# Mutating a minibinder against a response regulator

The target is a two-component response regulator from Lactobacillaceae.

Target sequence: MYKVMVIDDHPIVRKGLSGIIDSNENLEVIASASDGIEALAILEKLQDDVPDIILVDVLMPRMNGIEFIKTVKTVSKIIILSTEIDRYAVVNLLSLGISGYLLKDEAPNDIVKNIEKVLNSDDYVALSTEIIDEINKNKSKNQLNLSDRQIEVLGMVANGLTNKQIGKELFTTERTVKAHLTEIYTLLNVSNRAQAIAVAIKKNII

Starting binder: SEEEQRRLDDLKQILEFLFAYSRYSRQHDDEEMTRRFEELGERMLEANEKGEDLEGLFAEAEALKREAQ

Structure prediction before any mutation:
């Protein structure tokens, strides 16, 4: 049973999300909050009963989702739910190591699916299709002199493919894909998958 | 079961409405329309919990979304 926390400034949205999440036998909403300040207080009270994943809205009163993510000290995976596409917000949040950025306008059917994908794999970053499209608008040249192979791998990462899926596409092993990613992370001076996506967007590589 | 699947499908449709409300409340400063969205959402969630037929409430939701455009 994976534990979920929901942070949104609209009580009825929190109720609706909790209903969808609790309908899954493998998921349980254990906490909800109206903003980042309340969320931090609840997380402190939970101590060792840490949520496996936190769903958080970007636009909230008092402490917004960006400020919350910068402040929170948690091992929980974090998915952003947003009403808006904001390229700078996407880049900033990915650079902080979030596990997903989803639009509220996309199918609610995919929320549970994306939660499960994120929880079942460290190599998955959940992105709504419209966010992926926004990321890809300015890929005009390779400013970091990455190899064609490295650009290809990085592009697949940004499109939400897992290492296993990338291995299938490139006719290679998951282990070889991890080695490519380690080299890419070194070249980009980053530590994880979300940060690699953020740098690639900033540098217009993908 | 079929009943559980229907409640889940209805809940997904309610959530689509609640996301439309979330977007509207950030784009407009219309307290009366915001209250109408909130009240209808509560009615839909309550009806769903009771296992009631939601077709009438979904029709109201579509009408409200059109009015808010």
């Amino acid at each position: 049973m994976y534990k979920v926390m929901v942070i949104d400034d609209h009580p009825i949205v929190r109720k609706g999300l909790s209903g969808i999440i609790d309908s899954n036998e493998n998921l349980e909403v254990i906490a909800s909050a109206s903003d980042g300040i309340e969320a931090l207080a609840i997380l402190e009270k939970l101590q060792d009963d840490v949520p496996d994943i936190i769903l958080v809205d970007v636009l909230m009163p008092r402490m917004n989702g960006i400020e919350f993510i910068k402040t929170v000290k948690t091992v929980s995976k974090i998915i952003i739910l947003s009403t808006e596409i904001d390229r700078y917000a996407v880049v900033n949040l990915l650079s902080l190591g979030i596990s997903g950025y989803l639009l509220k306008d996309e199918a609610p059917n995919d929320i549970v699916k994306n939660i499960e994908k994120v929880l079942n794999s460290d190599d998955y970053v959940a992105l709504s299709t419209e966010i992926i499209d926004e990321i890809n608008k300015n890929k005009s040249k390779n400013q970091l002199n990455l190899s064609d192979r490295q650009i290809e791998v990085l592009g697949m990462v940004a499109n939400g493919l897992t290492n296993k899926q990338i291995g299938k596409e490139l006719f290679t092993t998951e282990r070889t894909v991890k080695a490519h990613l380690t080299e890419i992370y070194t070249l980009l001076n980053v530590s994880n998958r979300a940060q690699a996506i953020a740098v690639a967007i900033k540098k217009n590589i993908i | 079961s079929e009943e559980e699947q229907r409640r889940l499908d209805d809940l997904k449709q309610i959530l689509e409405f609640l996301f439309a409300y979330s977007r509207y409340s950030r784009q407009h400063d219309d307290e009366e329309m915001t209250r109408r969205f909130e009240e209808l959402g509560e009615r839909m969630l309550e009806a769903n919990e009771k296992g009631e037929d939601l077709e009438g409430l979904f029709a109201e939701a579509e009408a409200l979304k059109r009015e808010a455009q």

All structures and binding effects here are computed rather than measured, so they may be mistaken.

## Design 1

Q: What does Leu18→His + Leu45→Trp do to the starting binder?

A: It ranks far lower, so the start remains the working design. Leu18, in binder helix 1, rests against target Ile12 and Val13, while Leu45, in helix 2, meets target Ile12 and Lys15. The variant cannot be placed reliably. Polarity at 18 or bulk at 45 may spoil this largely hydrophobic fit.

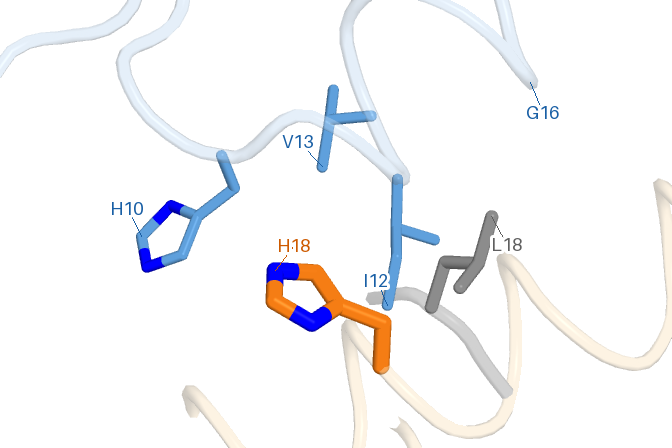
Leu18→His near target Ile12 and Val13, with the old side chain gray, the new one orange and target residues blue. Only one of the repeated predictions is pictured each time, with dashes for its possible hydrogen bonds; the discussion ignores those that don't recur across predictions.

## Design 2

Q: How does the binder fare with Leu18→Val + Tyr21→Glu?

A: Predicted binding is much weaker, and neither mutation is kept. Leu18 and Tyr21 together cover target His10, Ile12 and Val13, but the variant has no dependable binding geometry. Valine shortens the reach and glutamate replaces a ring with a charge, so either could loosen that cover.

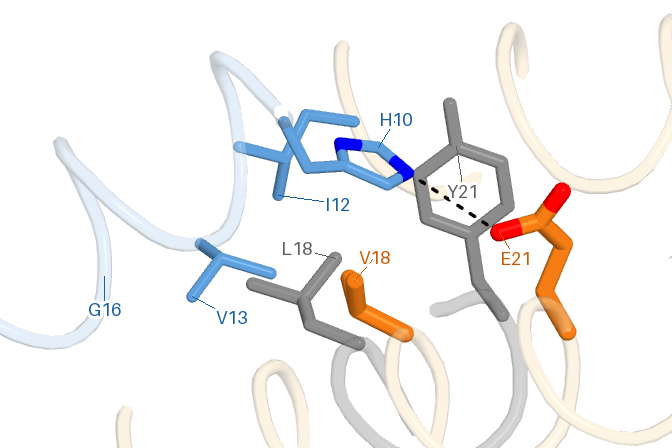
Leu18→Val + Tyr21→Glu beside target His10, Ile12 and Val13.

## Design 3

Q: What follows from Leu8→Asn + Ser25→Leu, at opposite ends of binder helix 1?

A: The design ranks far lower and is dropped. Leu8 only grazes the target, whereas Asn8 hydrogen-bonds to target Ser23. Leu25 still touches target His10 but cannot make serine's hydrogen bond to it. Binder Arg26 also loses its salt bridge to target Asp9, and Leu11 and Phe19 lose some packing. These losses plausibly outweigh the new bond.

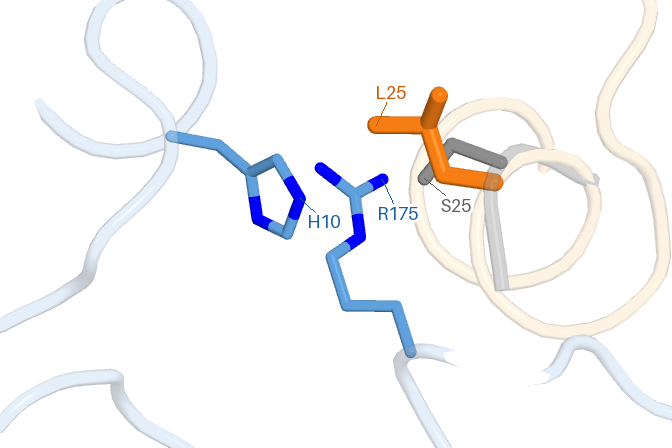
Ser25→Leu near target His10 and Arg175, with the old binder laid onto the new pose.

## Design 4

Q: What is the effect of Leu15→Gln, midway along binder helix 1?

A: It is predicted to bind more tightly and becomes the working design. Gln15 keeps leucine's contacts with target Gly16, Leu17 and Pro108, adds Ile20, and hydrogen-bonds to the target backbone at Val13 and Leu17. An amide can suit a greasy site when backbone partners are within reach. Binder Glu49 also gains a salt bridge to target Lys15.

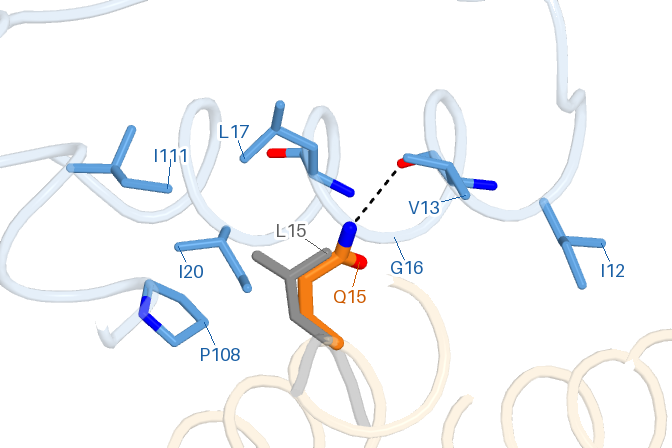
Leu15→Gln among target Val13, Gly16, Leu17, Ile20 and Pro108.

## Design 5

Q: How does the binder respond to Ser22→Trp?

A: Its rank falls sharply, so serine stays. Ser22, on helix 1, hydrogen-bonds to target Lys104. With tryptophan no trustworthy complex emerges, perhaps because the rigid indole does not fit there.

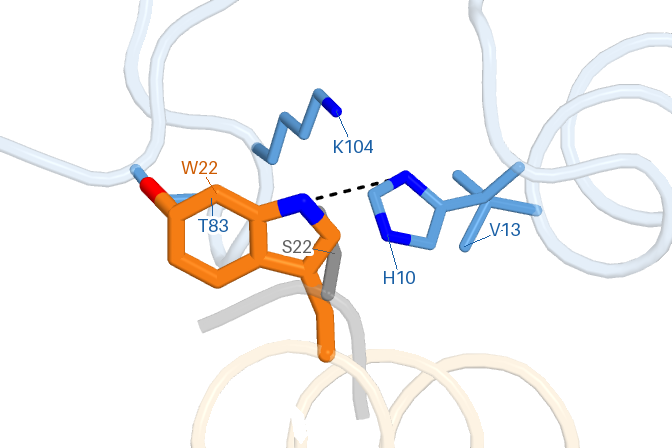
Ser22→Trp near target His10, Val13, Thr83 and Lys104.

## Design 6

Q: What about Gln15→Tyr + Ser22→Tyr in the binder?

A: This pair is predicted to bind far more weakly and is discarded. It replaces the side chains that hydrogen-bond to the target's Val13 and Leu17 backbone and to its Lys104, leaving the binder's placement uncertain. Crowding by a ring at 22 would agree with design 5, though either tyrosine could be responsible.

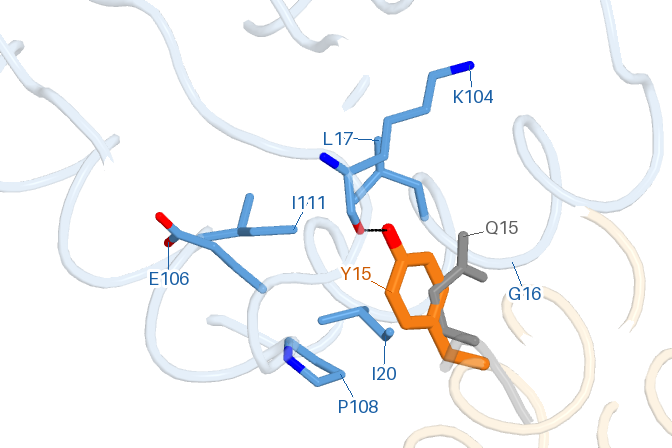
Gln15→Tyr near target Gly16, Leu17, Ile20 and Pro108.

## Design 7

Q: Where does Glu38→Asp, in binder helix 2, rank?

A: Lower, so glutamate is retained. Both acids only brush target Ile12. Binder Tyr21 loses a contact with target Val13, but the contacts at 38 itself do not explain the drop.

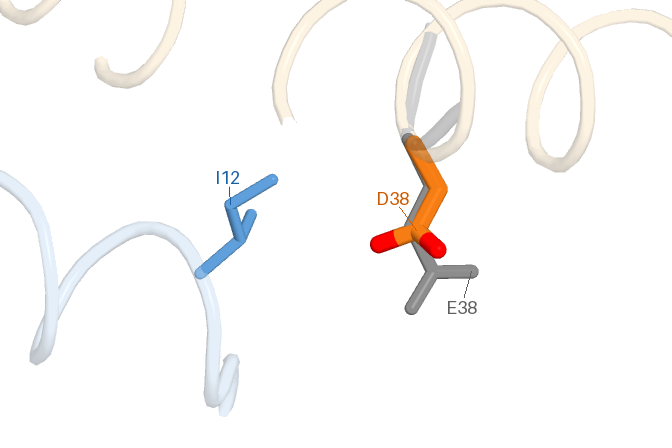
Glu38→Asp beside target Ile12, with the old binder laid onto the new pose.

## Design 8

Q: What happens to the binder with Tyr21→Gln + Glu38→Ser?

A: It ranks far lower, and the working design stands. Tyr21 lies against target His10, Ile12 and Val13, while Glu38 hardly reaches Ile12. The variant's contacts cannot be assigned with confidence. Losing the ring is a plausible cause, although design 7 shows that position 38 can matter too.

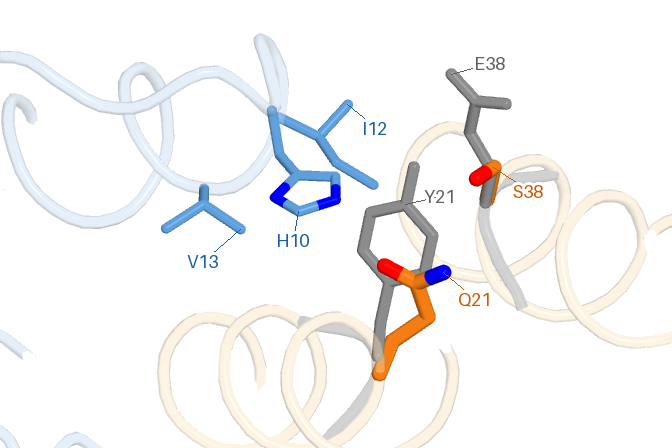
Tyr21→Gln + Glu38→Ser near target His10, Ile12 and Val13, with the variant laid onto the earlier pose.

## Design 9

Q: How does Ser25→Asp affect the binder?

A: Predicted binding tightens, and the mutation is carried forward. Asp25 preserves the hydrogen bond to target His10 and adds a salt bridge and a backbone hydrogen bond with target Arg175. A carboxylate seems well suited because it accepts hydrogen bonds while offering a negative charge. Binder Arg26 also gains a backbone hydrogen bond with target Thr172.

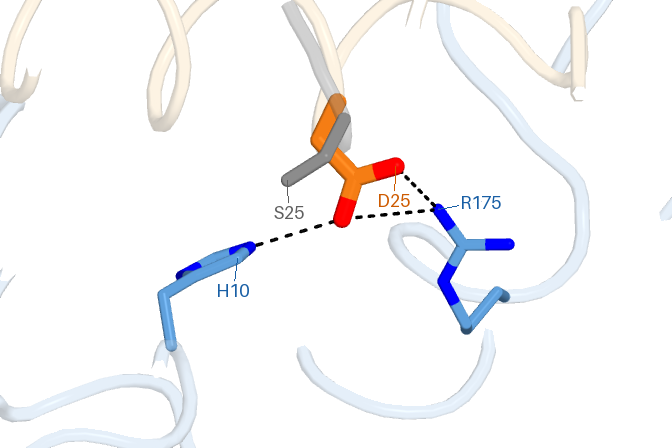
Ser25→Asp with target His10 and Arg175, the old binder laid onto the new pose.

## Design 10

Q: What does Gln15→Gly do to the binder?

A: The variant ranks far lower and is set aside. Glycine gives up glutamine's hydrogen bonds and packing, barely reaching target Ile20 and Pro108. It probably leaves a cavity and may also destabilize the helix.

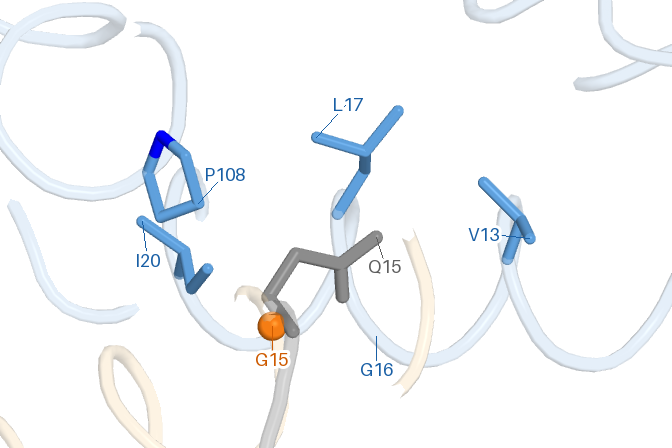
Gln15→Gly among target Val13, Leu17, Ile20 and Pro108.

## Design 11

Q: How does a binder with Lys12→Pro + Gln15→Leu compare?

A: It ranks about the same, leaving the working design unchanged. Pro12 keeps lysine's contacts with target Pro108 and Asn109 and adds Ile20, although proline usually strains a helix. Leu15 fills glutamine's site without its hydrogen bonds. Given design 4, a drop might be expected; new packing, including binder Phe19 against target Leu81 and Ile111, may compensate.

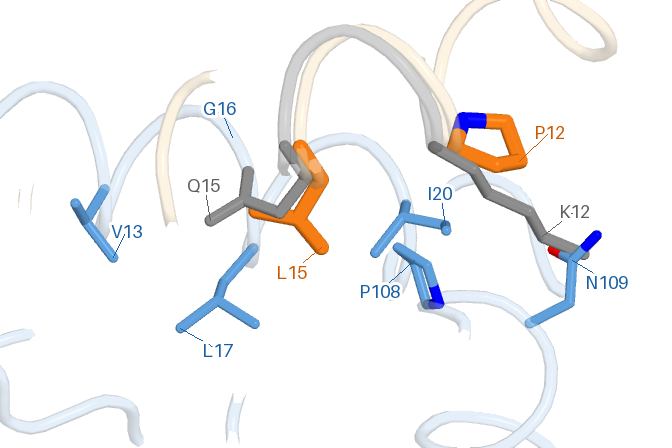
Lys12→Pro + Gln15→Leu near target Leu17, Ile20, Pro108 and Asn109.

## Design 12

Q: What comes of Lys12→Tyr in binder helix 1?

A: Predicted binding hardly changes, and lysine stays. Tyr12 also touches target Pro108 and Asn109 and picks up Ile20, while binder Leu8 loses its contact with that residue. Position 12 appears to tolerate quite different side chains.

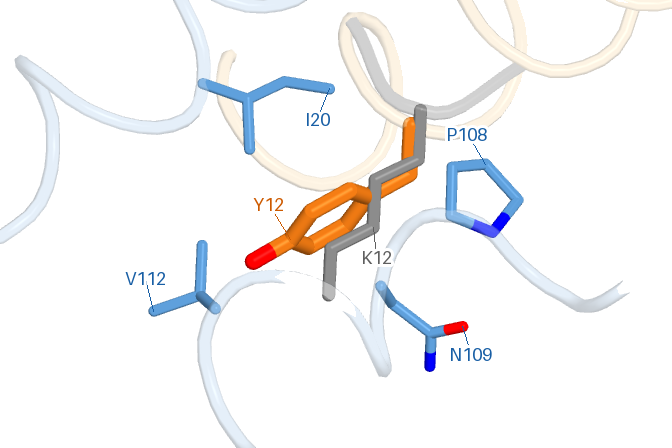
Lys12→Tyr beside target Ile20, Pro108, Asn109 and Val112.

## Design 13

Q: Where does Gln15→Lys + Glu16→Val leave the binder?

A: Far lower in rank, so neither is adopted. Lys15 still touches target Ile20 but hydrogen-bonds to the target backbone at Asn109 instead of Val13 and Leu17. Val16 does not sustain glutamate's contact with target Pro108. The site may disfavor a buried charge at 15, but the two effects cannot be separated.

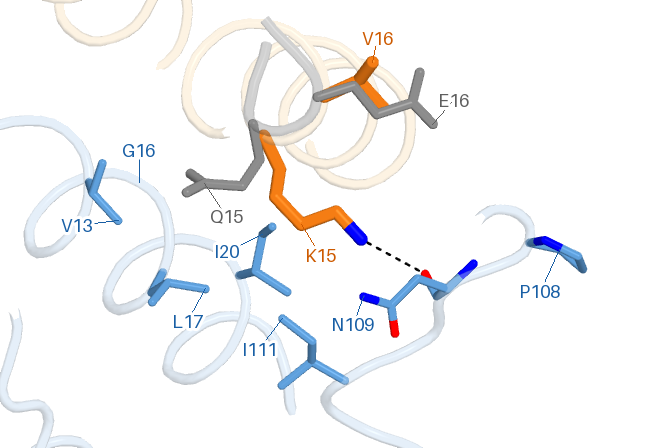
Gln15→Lys + Glu16→Val near target Leu17, Ile20, Pro108 and Asn109.

## Design 14

Q: What results from Leu11→Ile + Arg26→Asn in the binder?

A: It is predicted to bind much more weakly and is not kept. Position 11 shifts its contact from target Gly19 to Ile20. Arg26 forms salt bridges with target Asp9 and Asp57 and hydrogen-bonds to the backbone of target Leu59, whereas Asn26 merely touches Leu59. Short, neutral asparagine likely serves this acidic site poorly, though Ile11 may contribute.

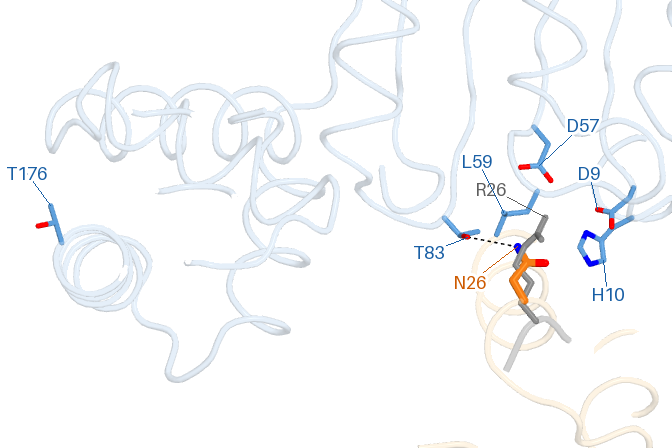
Arg26→Asn near target Asp9, Asp57 and Leu59.

## Design 15

Q: How does the binder fare with Ser22→Gln + Asp29→Thr?

A: It ranks higher and becomes the working design. Ser22 by now only skims the target, while Gln22 hydrogen-bonds to target Asp8, His10 and Lys104 and lies against His10 and Val13. In the binder's loop, Thr29 gives up aspartate's contact with target Thr173 and salt bridge to Arg175. Binder Asp25 loses Arg175 too. Flexible glutamine's new bonds plausibly outweigh these losses, but neither mutation is tested alone.

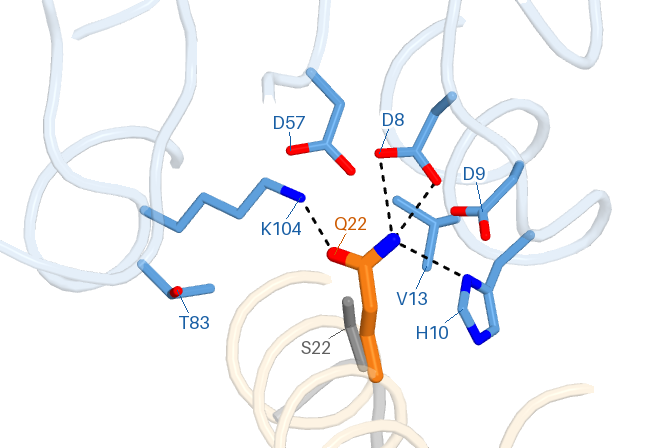
Ser22→Gln among target Asp8, His10, Val13 and Lys104.

## Design 16

Q: What is the effect of Gly41→Tyr in binder helix 2?

A: The design ranks far lower, and glycine remains. Gly41 sits just within reach of target Ile12. The variant has no convincing docked arrangement, which suggests too little room for a ring.

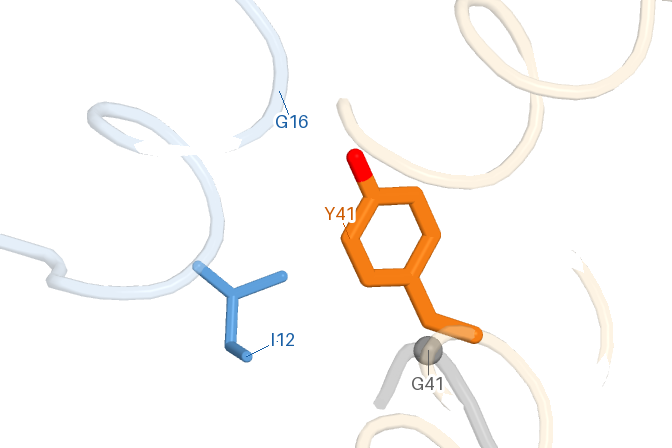
Gly41→Tyr near target Ile12 and Gly16.

## What this target wants from a binder

The best overall is design 15, which carries Leu15→Gln + Ser22→Gln + Ser25→Asp + Asp29→Thr. It ranks far higher than the start, and its interface is predicted with confidence.

Final binder: SEEEQRRLDDLKQIQEFLFAYQRYDRQHTDEEMTRRFEELGERMLEANEKGEDLEGLFAEAEALKREAQ

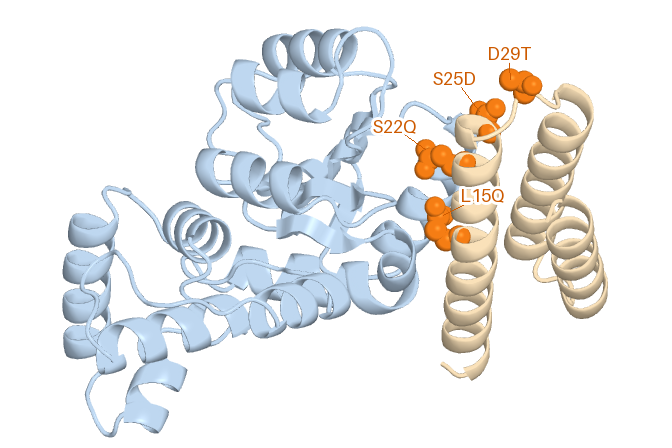
The final complex, with the target pale blue, the binder pale orange and side chains that differ from the start as orange spheres.

The predictions favor an interface carried by binder helix 1. Leu18, Phe19 and Tyr21, helped by Leu45 from helix 2, provide hydrophobic cover around target Ile12 and Val13. Binder position 15 needs a side chain that fills its site, preferably glutamine, which also bonds to the target backbone.

Further along the binder, they favor matched polar groups: glutamine at 22 for target Asp8, His10 and Lys104, aspartate at 25 for target His10, and arginine at 26 for target Asp9 and Asp57. Binder position 12 is permissive.

The predictions argue most directly against glycine at binder position 15, large rings at 22 or 41, and, less strongly, aspartate at 38. Lysine at 15 and replacement of Leu18, Tyr21 or Arg26 also look unfavorable, though that evidence comes only from paired mutations.